# Tuning a minibinder against a Thermocladium UPF0201 protein

The surface this binder covers has three parts: an acidic loop near the target's N-terminus, a partly hydrophobic helical patch, and a later loop where acidic residues sit beside a proline and a methionine. The target is the UPF0201 protein GCM10007981_02070 from Thermocladium, and the design is an 86-residue minibinder.

Target sequence: MELSVKAAVNPTEDPNKVKAAVLNLVDMELTMVEENGQSYVVGVSHSLSSLSPLRKLIGKAGIARLAREVLRSSAVGDTIEIKLHKQAAFAGAVSFVSQDGESPMGPIIITITAVDPGKVIDWIAPPPRRLDGLHR

Starting binder: SLLEESIKKVENAKSAKEALDVFKDYLLSLYKMQPSEEYKSDIIKFYKSALIKYKKYLKGKISLDEFILYIKFLILAEALFFKDPN

Co-folded model of the target and the binder:
């Protein structure tokens, strides 16, 4: 499995604050890249545990059901692509976005490619443990 | 301060349109204090985000209280996220 993260760093933004926002969602090494004059913070990982910060925030906020719905609706084939509000992430909150411009300075984009996306979704946003025989 | 006054006005807004207009005035006041093309671009991006949320309000997808909370969040995010020169 492979996961990647990408977030724009606009000229008026502090790159360290963008990195901090991303690191609130993922535990991985981040690098700066430039594409056509636009700076980005990027990271790649082959371990699902790199999403442990996101999993913890989803659990703490009590939004596992919402997160499962977003992850399932965002899955195409073996790939899940989710977008998160960058300013909300900086404040330590998980806010899924779908429309261009919802996150004013661009979203944090997390892309996950896995053989079994359903197992990835269950790991990120676990169902309640007392429901293991009642809900599928 | 401009920030404190704007937050108070948004909290006391009686309509989503009033809250949106307070946010627009806040952004324009910031631009007048420090005009630049980069800052103008940021203002447009922040106002676009508010407009997207306002359209969701008009469609009944979020409440007035949720919209007001988001506008307050945008004011605070603008003030904290990129005004640090470090």
């Amino acid at each position: 499995m492979e996961l990647s993260v990408k977030a724009a760093v606009n000229p008026t933004e502090d790159p360290n604050k963008v990195k901090a926002a991303v690191l609130n969602l993922v535990d991985m090494e981040l690098t700066m890249v430039e594409e056509n004059g636009q700076s980005y913070v990027v990271g790649v990982s082959h371990s699902l545990s790199s999403l442990s910060p996101l999993r913890k925030l989803i659990g703490k906020a009590g939004i596992a059901r919402l997160a499962r719905e977003v992850l399932r609706s965002s899955a195409v084939g073996d790939t899940i692509e989710i977008k998160l509000h960058k300013q909300a992430a900086f404040a330590g909150a998980v806010s899924f976005v779908s429309q261009d411009g919802e996150s004013p300075m661009g979203p944090i984009i997390i892309t996950i490619t896995a053989v079994d996306p359903g197992k990835v979704i269950d790991w990120i946003a676990p169902p309640p443990r007392r429901l293991d025989g009642l809900h599928r | 301060s401009l920030l404190e006054e704007s937050i108070k006005k948004v909290e006391n807004a009686k309509s989503a349109k009033e809250a949106l207009d307070v946010f627009k005035d806040y952004l324009l006041s910031l631009y007048k204090m420090q005009p630049s093309e980069e800052y103008k671009s940021d203002i447009i991006k922040f106002y676009k985000s508010a407009l997207i949320k306002y359209k969701k309000y008009l469609k009944g997808k979020i409440s007035l209280d949720e919209f007001i909370l988001y506008i307050k969040f945008l004011i605070l995010a603008e003030a904290l996220f990129f005004k640090d020169p470090n």

Binder helix 3 lies along target residues 99–105 and reaches target T12. Helix 4 covers target H85, Q87 and A88, and the binder's tail loop meets the region around target E13, K17 and F90. All structures and outcomes here are computed predictions, untested by experiment.

## Mutant 1: E38→L + F46→L + Y70→F

Binder E38 grazes target P11 and T12, F46 rests on target P104 and M105, and Y70 hydrogen-bonds to target H85 and the E102 backbone. With these mutations, predicted binding drops sharply.

Both leucines pack against their predecessors' partners, while F70 touches target H85 without either hydrogen bond. The missing hydroxyl is a plausible cause, though it is not tested alone.

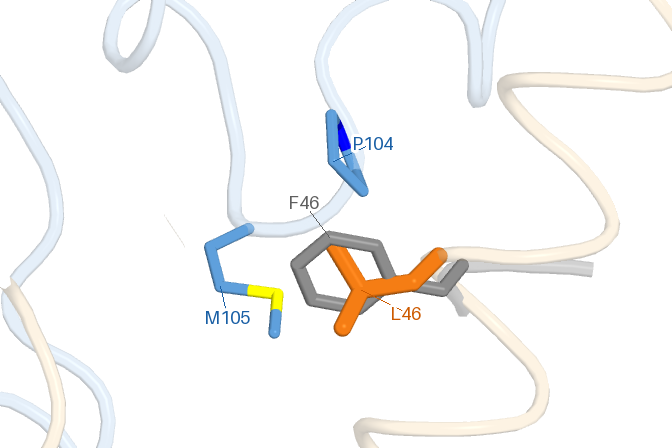
F46→L beside target P104 and M105, with the old side chain gray, the new one orange and target residues blue. Throughout, dashed lines are the polar contacts of just the one model drawn; some don't hold up in repeat predictions, and the text doesn't count them.

## Mutant 2: K45→Y + F73→I + F82→P

Binder K45 touches target M105, F73 covers target H85, Q87 and A88, and F82 meets target T12 and E13. This variant gives a large loss of predicted affinity.

No reliable complex emerges. Isoleucine may cover less of the patch than a ring, and proline may distort the tail, but both are guesses.

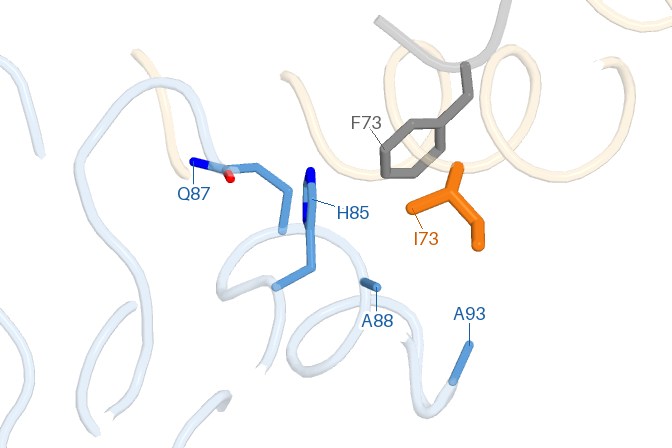
F73→I with target H85, Q87, A88 and A93.

## Mutant 3: S49→E + F81→W + D84→A

Binder S49 hydrogen-bonds to the target's E102 backbone, F81 nestles among target residues including K17, K86 and F90, and D84 has no lasting contact. The computed consequence for complex formation is a large loss.

The binder's placement is uncertain. Glutamate may fit poorly against the acidic loop, or tryptophan may be too bulky.

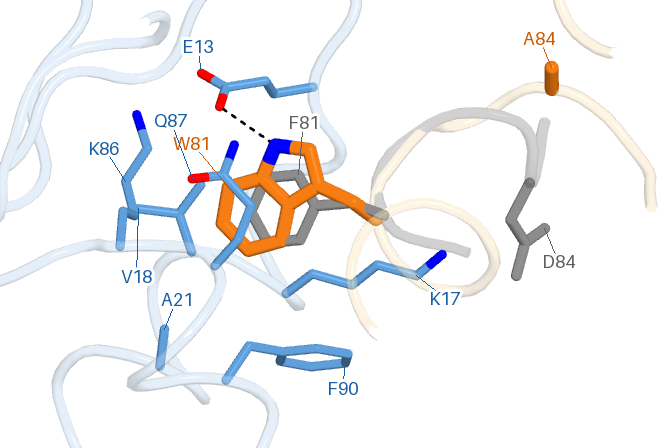
F81→W + D84→A with target E13, K17, K86, Q87 and F90.

## Mutant 4: F46→H

Binder F46, on helix 3, lies against target P104 and M105. With histidine here, the binder is predicted to bind more tightly, and this becomes the running best.

H46 keeps both contacts and adds a hydrogen bond to target Q87, while binder K45 leaves target M105. Histidine probably suits this spot because it offers both a flat ring for packing and a polar nitrogen for the glutamine amide.

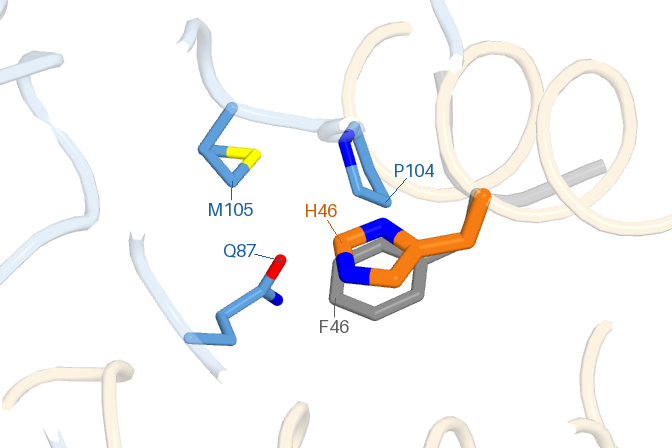
F46→H with target Q87, P104 and M105.

## Mutant 5: E38→K

Binder E38, on helix 3, touches target P11. Against the running best, the lysine mutant is predicted to lose on binding by a wide margin.

There is no trustworthy pose to inspect. Reversing the charge may upset local electrostatics, possibly within the binder itself.

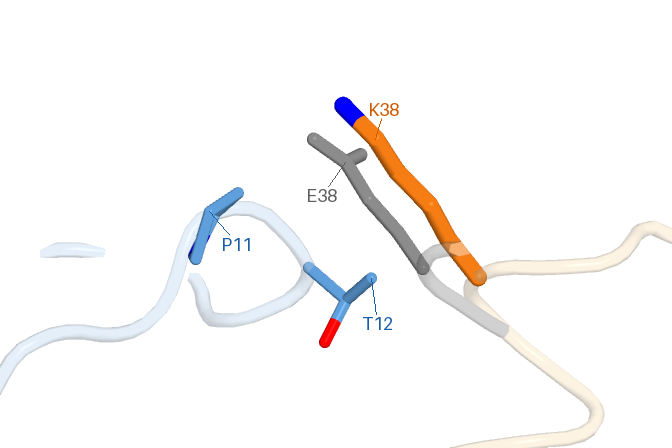
E38→K with target P11 and T12.

## Mutant 6: K45→G + F73→W + L74→M

Binder K45 now rests on target P104, which L74 just brushes, and F73 covers target H85, Q87 and A88. With these mutations, affinity is expected to decrease greatly.

The complex is too uncertain to read. Glycine tends to destabilize helices and tryptophan could crowd the patch, but their effects cannot be separated.

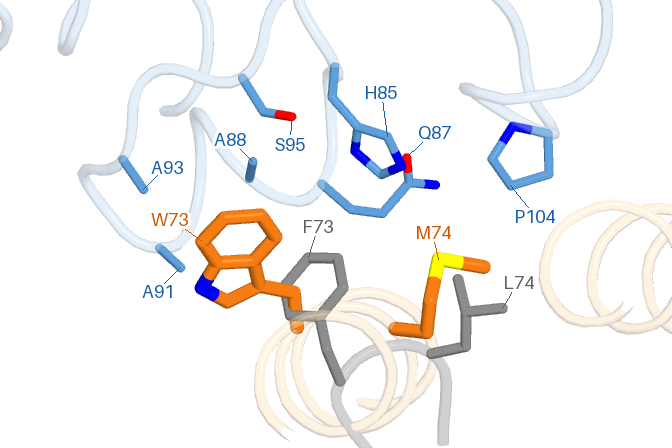
F73→W + L74→M with target H85, Q87, A88, A91 and P104.

## Mutant 7: E38→D + S49→E + L80→F

Binder E38 touches target P11, S49 bonds to the target's E102 backbone beside P104, and the L80 backbone bonds to target K17. Modelled binding falls steeply.

No dependable pose results. S49→E is shared with mutant 3, which suggests that this site needs a small, uncharged residue, although other mutations accompany it both times.

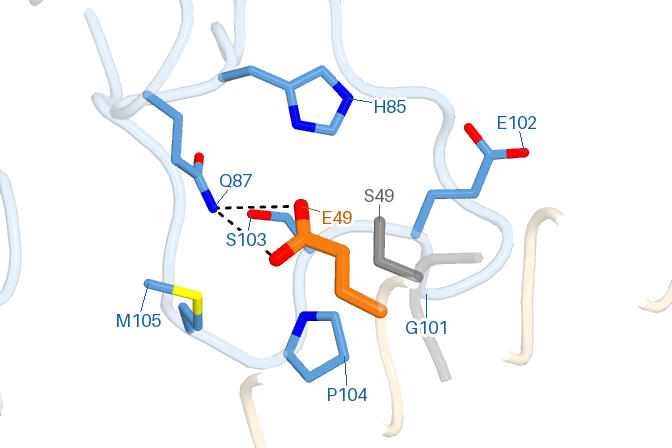
S49→E with target H85, Q87 and the loop from G101 to M105.

## Mutant 8: K83→R

In the running best, binder K83 in the tail hydrogen-bonds to the backbone of target P11 and T12 and lies along target T12, E13 and D14. Predicted affinity comes out near parity, so the mutation is not kept.

R83 holds no stable contact, and binder F82 loses target T12. Apparently the lysine's contacts contribute little overall.

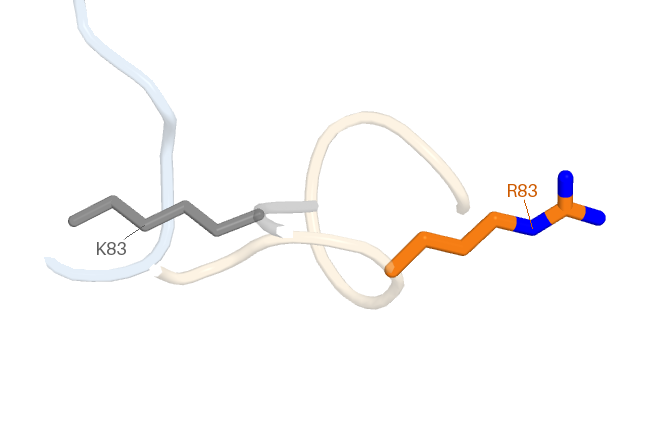
K83→R, with the old binder laid onto the new pose and no target residue close enough to draw.

## Mutant 9: I75→M + F82→L + K83→R

Binder I75, on helix 4, has no consistent target partner, F82 touches target T12, and K83 lies along target P11 to D14. The computed effect on complex formation is a gain, and all three mutations join H46 in the running best.

L82 packs against target E13, K17 and F90 and forms a backbone-to-backbone hydrogen bond with target D14. M75 stays off the interface, and R83 only skims it. Binder E38 loses target P11, and binder F81 loses target E13.

Leucine may seat the tail better against the target's aromatic ring and lysine stem. K83→R alone is about neutral, but neither of the other mutations is isolated, so credit stays with the set.

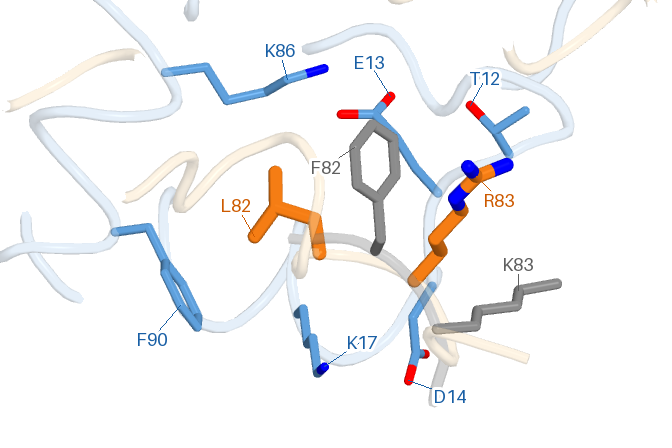
F82→L + K83→R with target T12, E13, D14, K17 and F90, the old binder laid onto the new pose.

## Mutant 10: A79→I

Binder A79, in the tail, makes no lasting target contact. The mutant is predicted to bind much like the running best and is not carried forward.

I79 only brushes target Q87, F90 and A91, probably burying too little surface to matter.

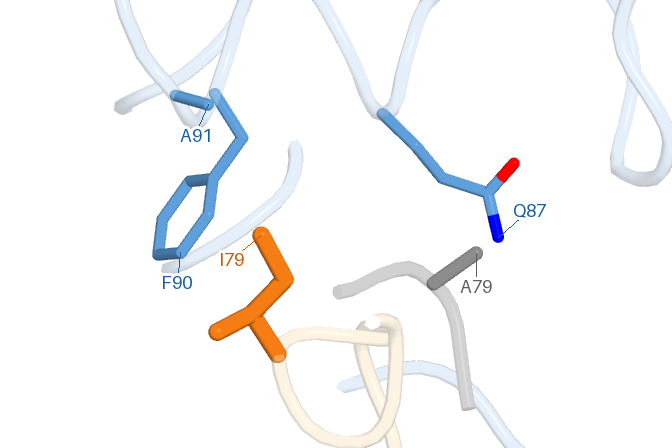
A79→I with target Q87, F90 and A91, the old binder laid onto the new pose.

## Mutant 11: F23→L

Binder F23 sits on helix 2, off the interface. Against the running best, this mutant loses on predicted binding.

L23 is also off the interface, and binder K53 gains a salt bridge to target E102. These contacts do not explain the loss; a smaller side chain may weaken the binder's own packing.

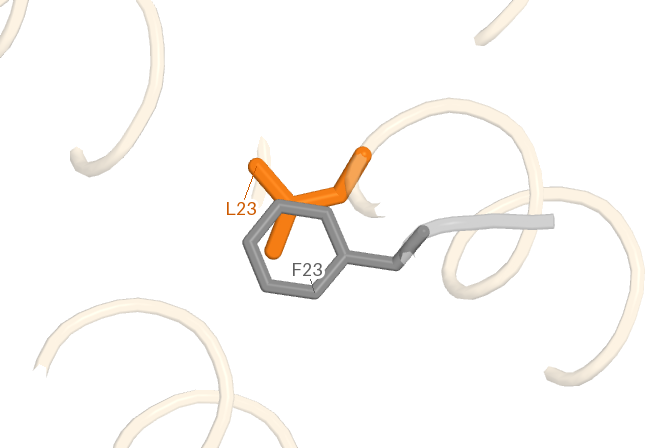
F23→L, with no target residue close enough to draw.

## Mutant 12: L69→E

Binder L69, on helix 4, has no regular target partner. With glutamate here, affinity is expected to stay about the same, and the running best stands.

E69 does not engage the target either, which probably explains the tolerance.

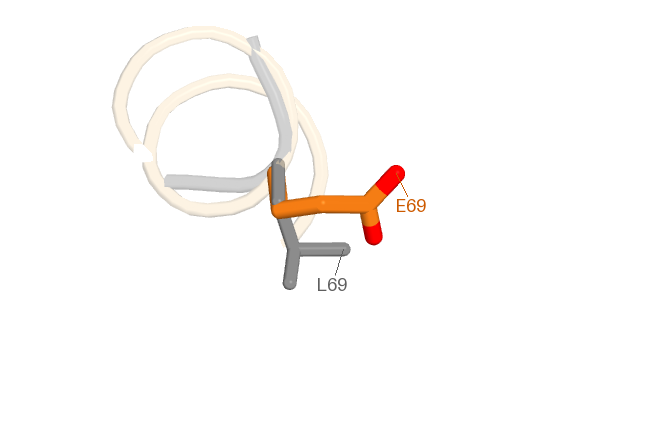
L69→E, with no target residue within drawing range.

## Mutant 13: E38→K

In the current running best, binder E38 rests against target T12. With lysine tried on this background, modelled binding drops sharply.

K38 still touches target T12. Binder F73 shifts from target H85 and Q87 to A91 and A93, and binder K53 pairs with target E102. Together with mutant 5, this shows that the predictions disfavor lysine here, perhaps because it disturbs how the helices sit.

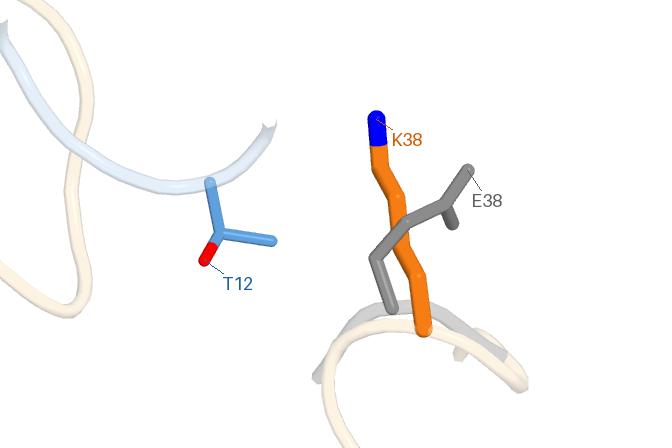
E38→K beside target T12.

## Mutant 14: H46→M + I52→T + L82→F

Binder H46 bonds to target Q87, I52 lies on target G101 and E102, and L82 contacts target E13, D14, K17 and F90. The variant shows a large loss of predicted affinity.

No convincing complex is found. Methionine cannot reproduce histidine's hydrogen bond, threonine offers less nonpolar surface, and F82 undoes part of mutant 9. Any of these could contribute.

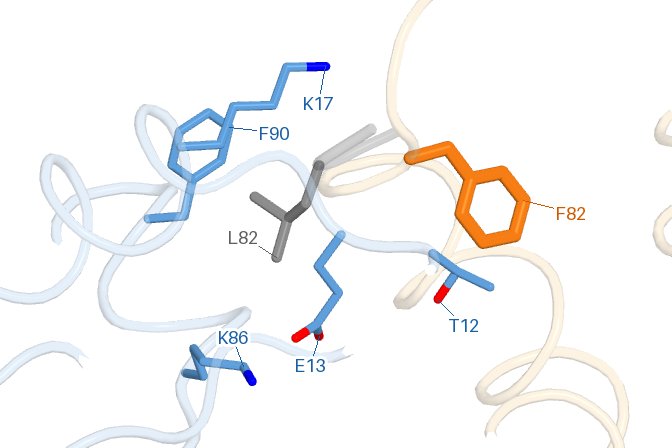
L82→F with target T12, E13, K17, K86 and F90.

## Mutant 15: Q34→E

Binder Q34, in the loop before helix 3, has no stable target contact. The mutation makes little difference to computed complex formation and is not kept.

E34 remains unengaged. New backbone hydrogen bonds run from binder A79 and L80 to target Q87 and from binder R83 to target K17, with no evident benefit.

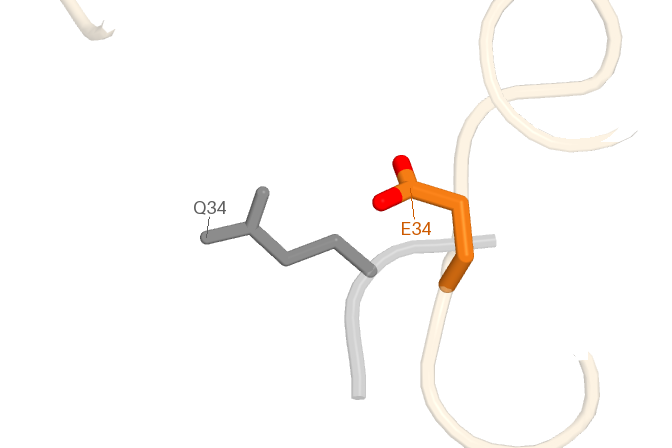
Q34→E, with no target residue near enough to show.

## Mutant 16: L82→H

Binder L82 sits against target E13, K17 and F90 and bonds to the target's D14 backbone. With histidine, the binder is predicted to bind more loosely.

H82 merely grazes target T12 and K17. Binder F81 regains target E13, and binder R83 bonds to the backbone of target P11 and T12. Like phenylalanine earlier, this ring does not reproduce leucine's contacts, suggesting that an aliphatic shape fits better.

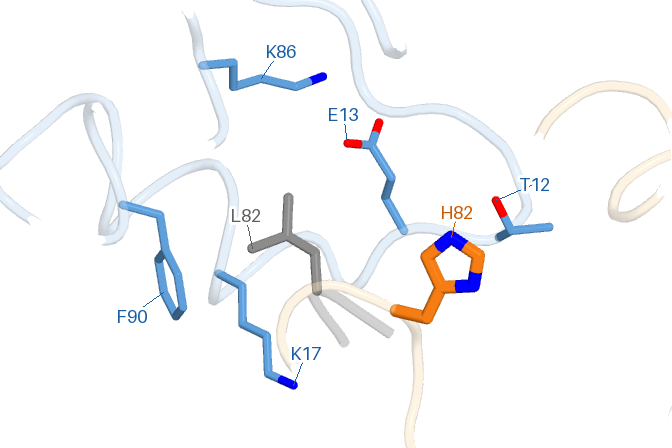
L82→H with target T12, E13, K17, K86 and F90.

## Mutant 17: K45→Q + K56→M + L82→E

Binder K45 touches target P104, K56 forms a salt bridge with target E102, and L82 rests on target E13, K17 and F90. Against the running best, this mutant is predicted to lose heavily.

Q45 adds a hydrogen bond to the target's M105 backbone, but M56 disengages. E82 leaves target K17 and F90, lying along target E13 and D14 and bonding to the T12 backbone. Among other shifts, binder K53 picks up target E102. Repulsion at the acidic loop and loss of the K56 salt bridge are both plausible costs.

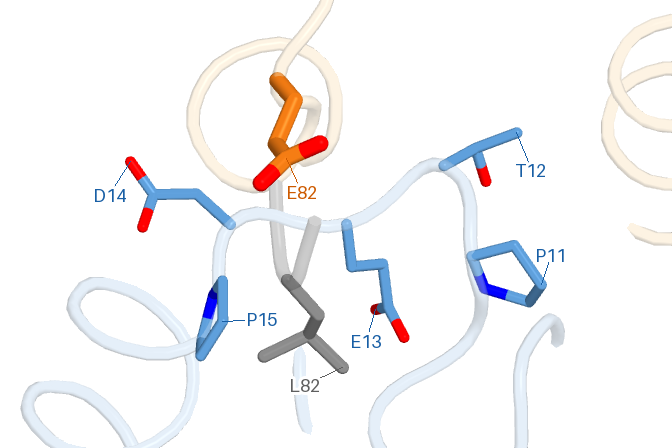
L82→E with target P11 through P15, the old binder laid onto the new pose.

## What this target wants from a binder

The overall best is mutant 9, which carries F46→H + I75→M + F82→L + K83→R and is predicted to bind far better than the start.

Final binder: SLLEESIKKVENAKSAKEALDVFKDYLLSLYKMQPSEEYKSDIIKHYKSALIKYKKYLKGKISLDEFILYIKFLMLAEALFLRDPN

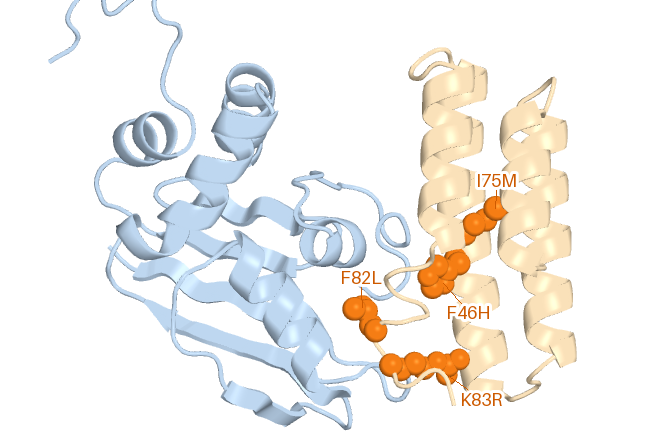
The whole final complex, with the target pale blue, the binder pale orange and side chains that differ from the start as orange spheres.

Along the target's 99–105 loop, the predictions favor packing combined with well-placed polar groups. The clearest case is histidine at binder position 46, which covers target P104 and M105 while bonding to target Q87. Binder S49 and Y70 offer hydroxyls to the target's E102 backbone, binder K56 pairs with its side chain, and binder I52 supplies nonpolar contact. Binder F73 lays a ring across the neighboring helical patch. Those five are worth keeping, though each is only changed in combination.

At the target's N-terminal loop, the favored design keeps binder E38 and D42 against target T12. It also places an aliphatic leucine at binder position 82, against target K17 and F90, with its backbone bonded to target D14.

The predictions argue directly against lysine at binder position 38, histidine at 82 and leucine in place of F23, and more tentatively against glutamate at 49 or 82. Binder positions 34, 69 and 79 tolerate the substitutions tried, and extra contacts alone do not reliably raise predicted affinity.